# A nanobody against the endoribonuclease YbeY

The target was YbeY from Candidatus Azambacteria, a bacterial endoribonuclease of a family linked to ribosomal RNA maturation. The sequence may be one domain of the protein. The binder was a nanobody of 124 residues, numbered sequentially along the chain.

Target sequence: MKESVIVDVRNFTRRNAYVPAVKRAIAAALLLCGKKGMYEVSVAIVGNAQMRSLKQEWKGESTVTDVLSFPFSDFQEMKGARTQRVAESLGEIVICAPYAERQAKELGISVKDNMITLAAHGAIHLCGIDHEISEREYEKTLAIQKKVLQIVTKRVNI

Starting nanobody: QVQLQESGGGLVQAGGSLRLSCAASGRIYLIKMVGWFRQAPGKEREFVAAIRFGGFTTYDADSVKGRFAISRDNAKNTVYLQMNSLKPEDTAVYYCAATTGRRVSVKAEEYDYWGQGTQVTVSS

The site combined a helical patch (target Gln50, Ser53, Leu54, Glu57, Trp58), strands carrying Asp8, Arg10, Glu40 and Ser42, and loops rich in nonpolar side chains, including Phe12, Phe72, Phe75 and Met78. In the starting design, binder Tyr29 lay against the helix, Phe56 sat over Ile6, Asp8 and Glu40, and Val104 touched Met78. Structures and binding changes alike were computed, never measured. Each step was compared with the current lead, the best design so far.

## 1. Isoleucine 31 to lysine, phenylalanine 56 to asparagine

Scored with both substitutions, the variant was predicted to be strongly detrimental, and the starting design stayed the current lead. Binder Ile31 had only grazed target Arg10, while Phe56 covered Ile6, Asp8 and Glu40 and made a backbone hydrogen bond to Glu40. The variant could not be placed reliably, so its new contacts are unknown. Lysine 31 may have suffered from bringing positive charge near Arg10, but the two effects cannot be separated.

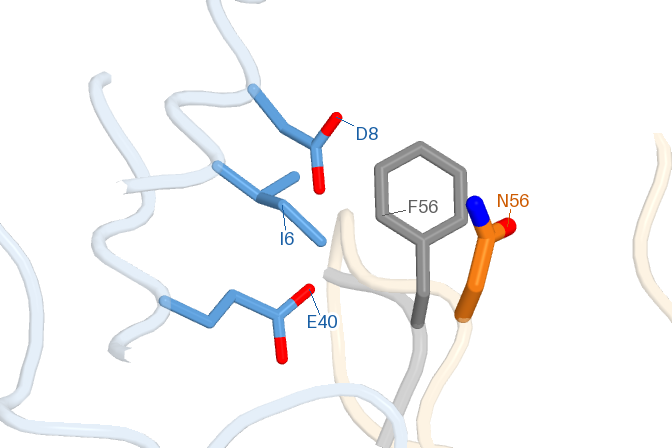
Phenylalanine 56 to asparagine in the binder, with target Ile6, Asp8 and Glu40; the old side chain is gray, the new one orange and the target blue. These views use one predicted model apiece and draw its polar contacts as dashes; the description keeps to bonds found in a majority of the models.

## 2. Tyrosine 29 to glutamate, valine 104 to glutamate

Against the current lead, this pair was predicted to lose on binding, and it was set aside. Binder Glu29 kept target Phe12, Gln50 and Leu54 but lost Ser53, and Glu104 touched Met78 only lightly. Contacts from binder Leu30, Asp60 and Thr100 also disappeared, although Arg27 gained a hydrogen bond to Ser53. Two acidic side chains probably suited these largely nonpolar surroundings poorly.

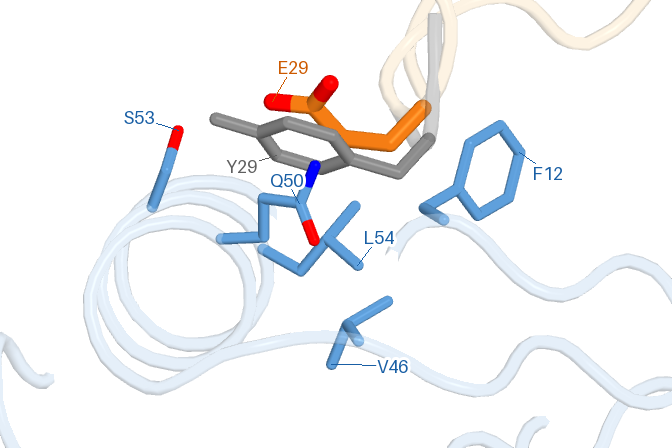
Tyrosine 29 to glutamate in the binder, with target Phe12, Val46, Gln50, Ser53 and Leu54.

## 3. Arginine 52 to lysine, arginine 102 to aspartate

With both substitutions applied, binding was presumably reduced, and the lead did not change. Binder Lys52 still packed against target Phe72 and added a hydrogen bond to Ser89. Asp102 left the slight contacts Arg102 had made around Phe70 to Ser73 and packed on Trp58 instead. These contacts do not account for the loss.

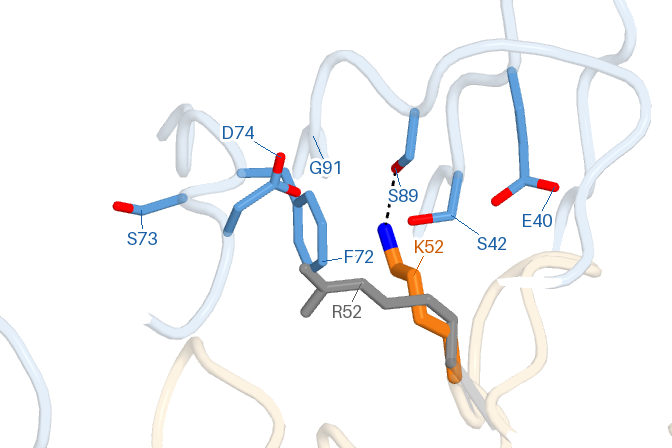
Arginine 52 to lysine in the binder, with target Glu40, Ser42, Phe72, Ser73, Asp74, Ser89 and Gly91.

## 4. Tyrosine 29 to aspartate, phenylalanine 56 to tyrosine

It was through this pair that the binder was modified, and its predicted affinity fell sharply; the lead was retained. Tyr29 had packed on target Phe12, Gln50, Ser53 and Leu54, and Phe56 on Ile6, Asp8 and Glu40. No dependable placement of the variant emerged. Aspartate 29 replaced a broad aromatic ring with a short, charged group, a plausible liability beside Phe12 and Leu54, though tyrosine 56 may have contributed.

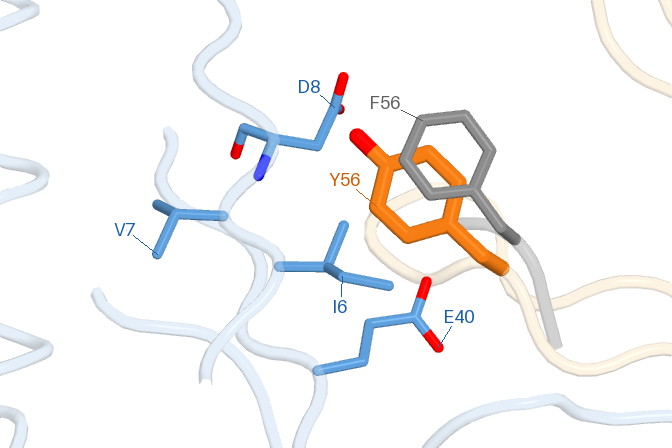
Phenylalanine 56 to tyrosine in the binder, laid onto the earlier design's pose, with target Ile6, Val7, Asp8 and Glu40.

## 5. Tyrosine 29 to phenylalanine

Scored alone, this substitution was predicted to be inconsequential, and the starting design remained the lead. Binder Phe29 kept all four target neighbors, Phe12, Gln50, Ser53 and Leu54, while Arg27 gained a hydrogen bond to Ser53. The aromatic ring probably mattered more here than tyrosine's hydroxyl.

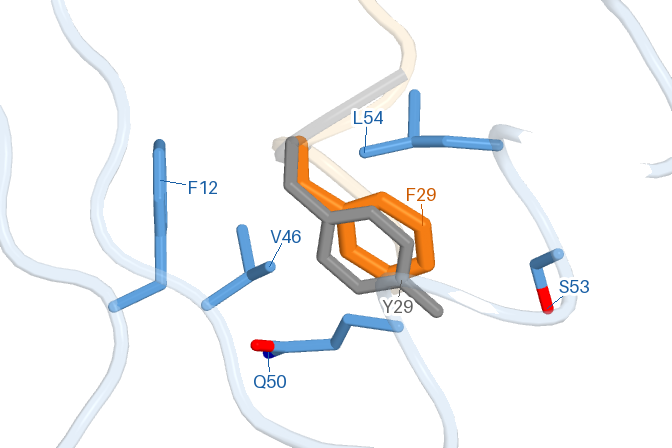
Tyrosine 29 to phenylalanine in the binder, with target Phe12, Val46, Gln50, Ser53 and Leu54.

## 6. Phenylalanine 53 to tryptophan, valine 104 to proline

Against the current lead, this pair was predicted to win on binding, and it became the new lead. Binder Phe53 had hardly reached target Arg10; Trp53 packed on it and made a backbone hydrogen bond to it. Pro104 kept Met78 and added Phe75. The larger aromatic surface at 53 may have helped, but the pair was tested only together.

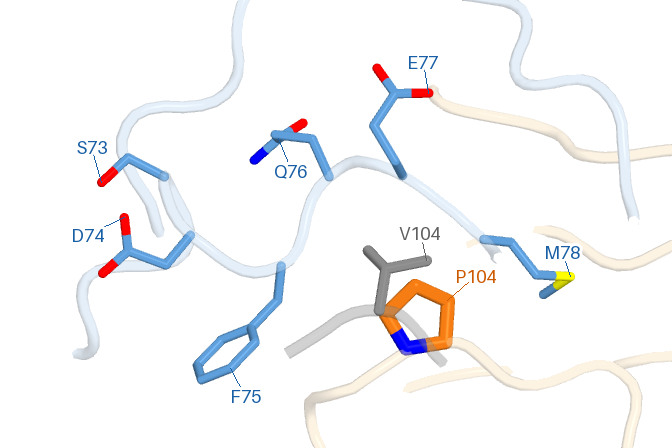
Valine 104 to proline in the binder, with target Ser73, Asp74, Phe75, Gln76, Glu77 and Met78.

## 7. Tyrosine 59 to glutamine, arginine 102 to aspartate

With these two changes made, binding was presumably reduced, and the lead from step 6 stood. Binder Tyr59 had packed on target Met78 and Thr83 and bonded to the backbone of Gln76; Gln59 lost Met78 but bonded to Thr83 and touched Phe75. Arg102 had covered Trp58, Phe72 and Phe75, whereas Asp102 only skimmed Ser73. The shorter acidic side chain probably left that aromatic patch less covered.

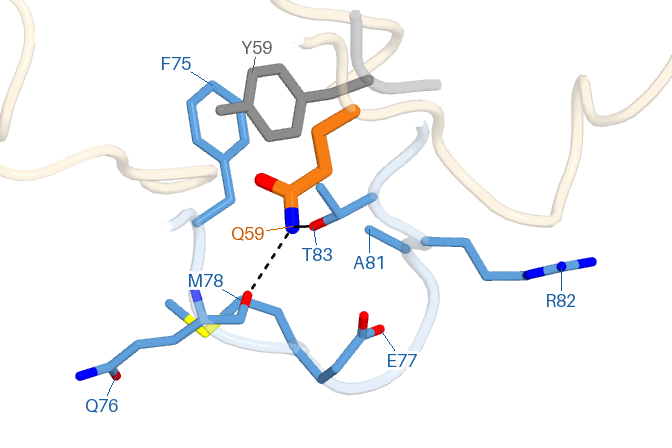
Tyrosine 59 to glutamine in the binder, with target Phe75, Gln76, Glu77, Met78, Ala81, Arg82 and Thr83.

## 8. Glycine 54 to isoleucine

It was through this single substitution that the binder was modified, and its predicted affinity rose, making it the new lead. Binder Gly54 had lain lightly against target Asp8 and Ser42. Ile54 packed on Asp8, Arg10, Phe12, Ser42, Val43 and Ala44, and a backbone hydrogen bond to Ser42 was present. A nonpolar side chain probably filled space that glycine had left open.

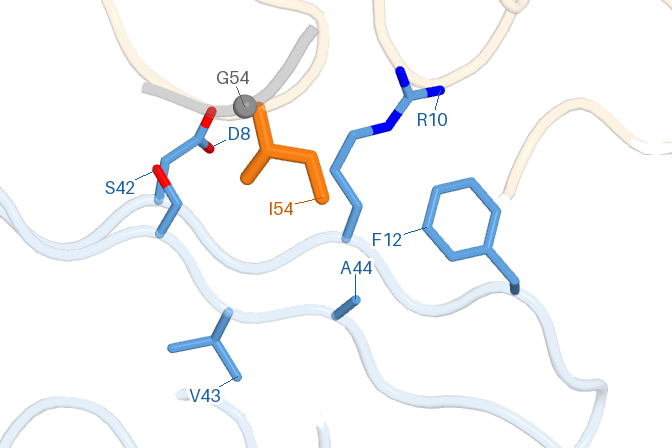
Glycine 54 to isoleucine in the binder, with target Asp8, Arg10, Phe12, Ser42, Val43 and Ala44.

## 9. Arginine 52 to glycine, tyrosine 59 to tryptophan

Scored as a pair, these substitutions were predicted to be severely detrimental, and the lead was kept. Binder Gly52 lost the packing on target Phe72, while Trp59 retained Met78 and Thr83 and gained a hydrogen bond to Thr83. Ile54 also lost Phe12 and Val43. Glycine has no side chain with which to cover Phe72, which may be part of the cause, but the pair was not separated.

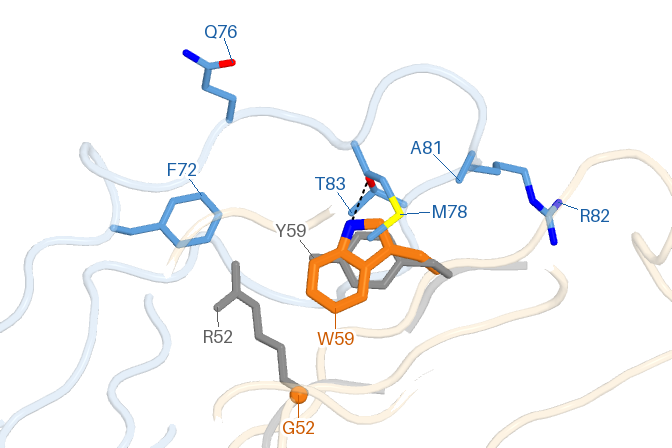
Arginine 52 to glycine and tyrosine 59 to tryptophan in the binder, with target Phe72, Gln76, Met78, Ala81, Arg82 and Thr83.

## 10. Tyrosine 29 to phenylalanine, arginine 102 to phenylalanine

Against the current lead, this pair was predicted to win on binding, and it was carried forward. Binder Phe29 again kept its four neighbors. Arg102 had packed on target Phe70 alone; Phe102 reached Trp58, Phe70, Phe72 and Glu92. Since the change at 29 had been neutral by itself in the starting design, aromatic packing at 102 is the likelier source of the gain, though not a proven one.

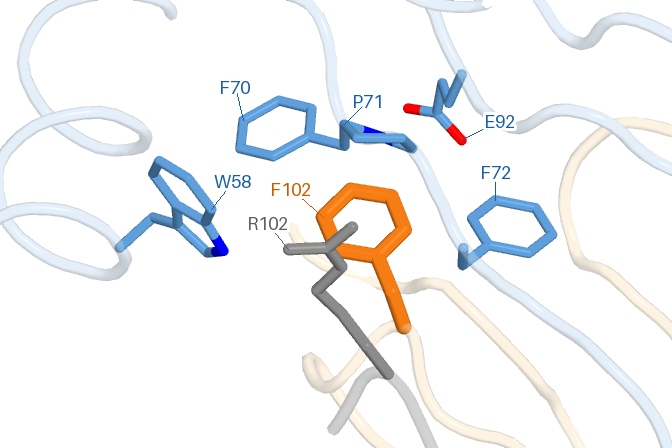
Arginine 102 to phenylalanine in the binder, with target Trp58, Phe70, Pro71, Phe72 and Glu92.

## 11. Arginine 103 to lysine, valine 106 to threonine

With both substitutions in place, binding was presumably enhanced, and the variant became the lead. Binder Arg103 had made no lasting contact, whereas Lys103 packed on target Phe75. Thr106 kept Val106's contact with Met78, while Leu30 lost Leu54. The added contact at 103 may have helped, but so small a change explains the gain only in part.

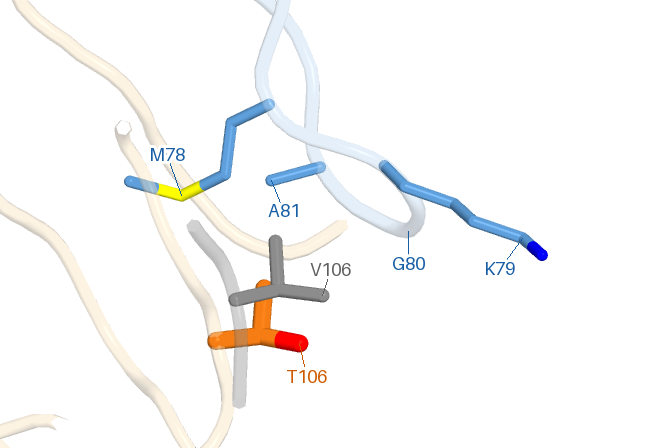
Valine 106 to threonine in the binder, with target Met78, Lys79, Gly80 and Ala81.

## 12. Isoleucine 54 to tryptophan, phenylalanine 56 to tryptophan

It was through this pair that the binder was modified, and its predicted affinity dropped steeply; the lead was unchanged. Binder Trp54 kept only the backbone hydrogen bond to target Ser42, losing all of Ile54's packing. Trp56 likewise kept only its backbone bond to Glu40. Two bulky side chains were probably too large to settle where the smaller ones had fitted.

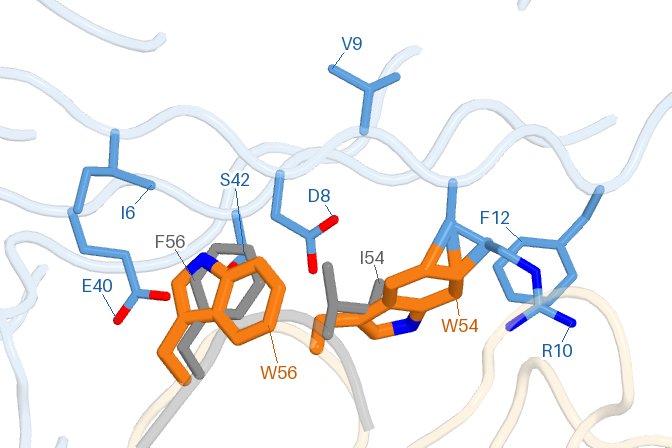
Isoleucine 54 and phenylalanine 56 to tryptophan in the binder, with target Ile6, Asp8, Val9, Arg10, Phe12, Glu40 and Ser42.

## 13. Alanine 50 to tryptophan

Scored on its own, this substitution was predicted to be highly detrimental, and the lead was retained. Binder Ala50 had only brushed target Met78. Trp50 packed on Met78 and Ala81, but Phe47 lost both of those residues, and Arg52 lost its hydrogen bond to the backbone of Phe75. The large side chain probably displaced existing packing rather than adding to it.

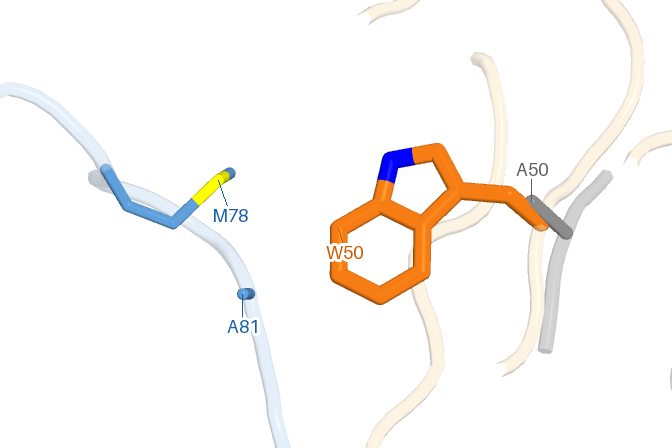
Alanine 50 to tryptophan in the binder, with target Met78 and Ala81.

## 14. Isoleucine 54 to histidine

Against the current lead, this substitution was predicted to lose heavily on binding, and it was dropped. Binder His54 touched target Phe12 and Glu92 but gave up Asp8, Arg10, Ser42, Val43 and Ala44, along with the backbone hydrogen bond to Ser42. Histidine's more polar ring was probably a poor substitute for isoleucine's nonpolar packing.

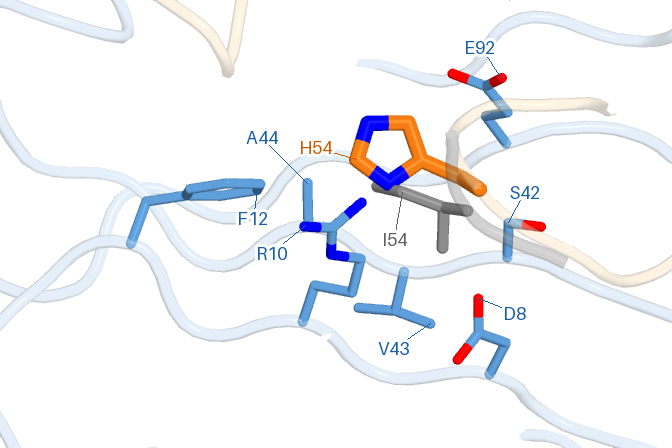
Isoleucine 54 to histidine in the binder, with target Asp8, Arg10, Phe12, Ser42, Val43, Ala44 and Glu92.

## 15. Phenylalanine 29 to tyrosine, phenylalanine 56 to arginine

With this pair applied, binding was presumably maintained, so the existing lead stayed in place. Binder Arg56 packed on target Ile6, formed a salt bridge with Asp8 and kept the backbone bond to Glu40. Tyr29 held Phe12 and Gln50 but lost Ser53 and Leu54, and Arg72 lost its own salt bridge with Asp8. The new charge pairing may simply have offset these losses.

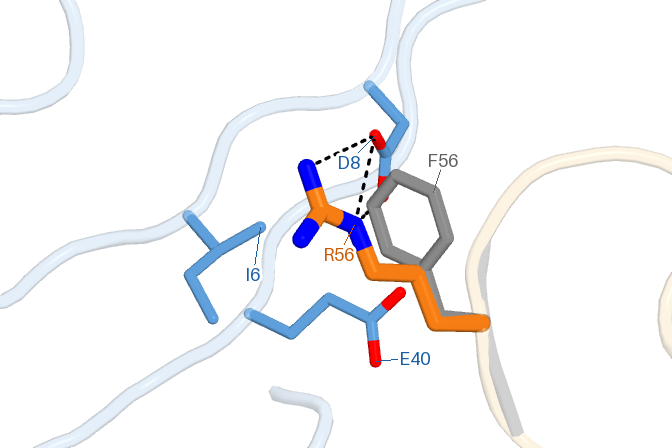
Phenylalanine 56 to arginine in the binder, with target Ile6, Asp8 and Glu40.

## 16. Proline 104 to asparagine

It was through this one substitution that the binder was modified, and its predicted affinity fell; the lead was not replaced. Binder Asn104 still packed on target Phe75 and Met78, but Lys103 lost Phe75, Phe102 lost Glu92, and Arg52 lost its bond to the backbone of Phe75. Asparagine's polar side chain was probably less at home beside Phe75 and Met78.

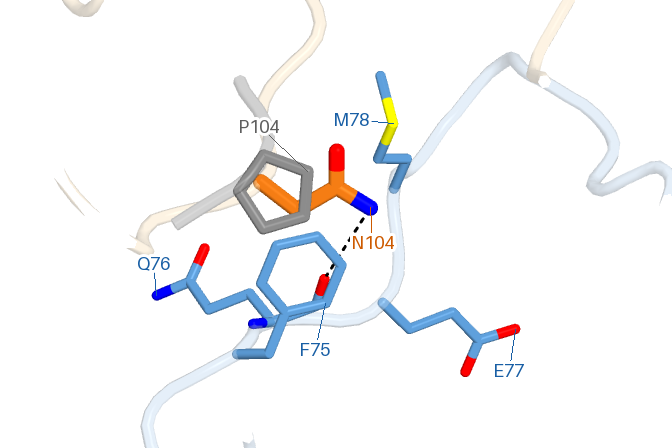
Proline 104 to asparagine in the binder, with target Phe75, Gln76, Glu77 and Met78.

## The final design

The best design overall was the lead from step 11, predicted to bind far better than the starting nanobody. It carried Phe29, Trp53, Ile54, Phe102, Lys103, Pro104 and Thr106.

Final nanobody: QVQLQESGGGLVQAGGSLRLSCAASGRIFLIKMVGWFRQAPGKEREFVAAIRWIGFTTYDADSVKGRFAISRDNAKNTVYLQMNSLKPEDTAVYYCAATTGFKPSTKAEEYDYWGQGTQVTVSS

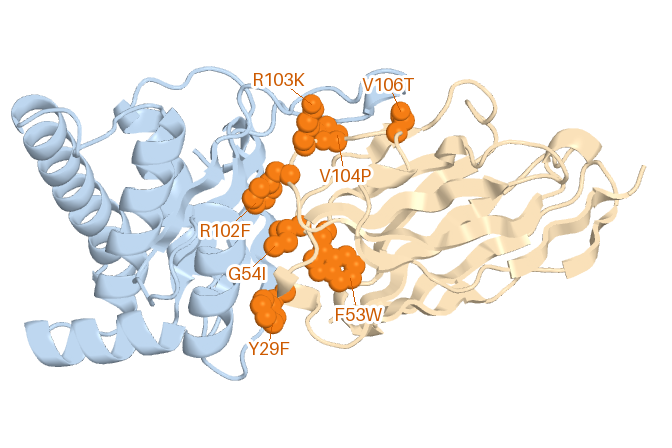
The whole final complex, with the target pale blue, the binder pale orange and the side chains that differ from the start shown as orange spheres.

## What this target wants from a binder

The predictions favor a largely nonpolar surface with charges placed selectively. Position 54 gave the clearest lesson: isoleucine improved on glycine, and histidine lost heavily. Tryptophan there also failed, though alongside a change at 56. Position 29 favors an aromatic ring, with phenylalanine and tyrosine nearly equivalent; both acidic replacements came in losing pairs.

Near target Trp58, Phe70 and Phe72, phenylalanine at 102 looks favorable, while aspartate appeared in two losing pairs. Proline at 104 is preferred to asparagine beside Phe75 and Met78. Position 50 should stay small, since tryptophan there disturbed its neighbors.

Other lessons are less certain. Tryptophan 53, lysine 103 and threonine 106 arrived in winning pairs, so their separate contributions are unknown. Position 56 accepted arginine near Asp8 in a neutral pair, but asparagine, tyrosine and tryptophan there all came in pairs that lost heavily. Keeping arginine at 52 and tyrosine at 59 is the cautious choice, as every pair that altered either one lost. What to avoid, above all, is acidic side chains against the nonpolar patches and oversized ones where the fit is already close.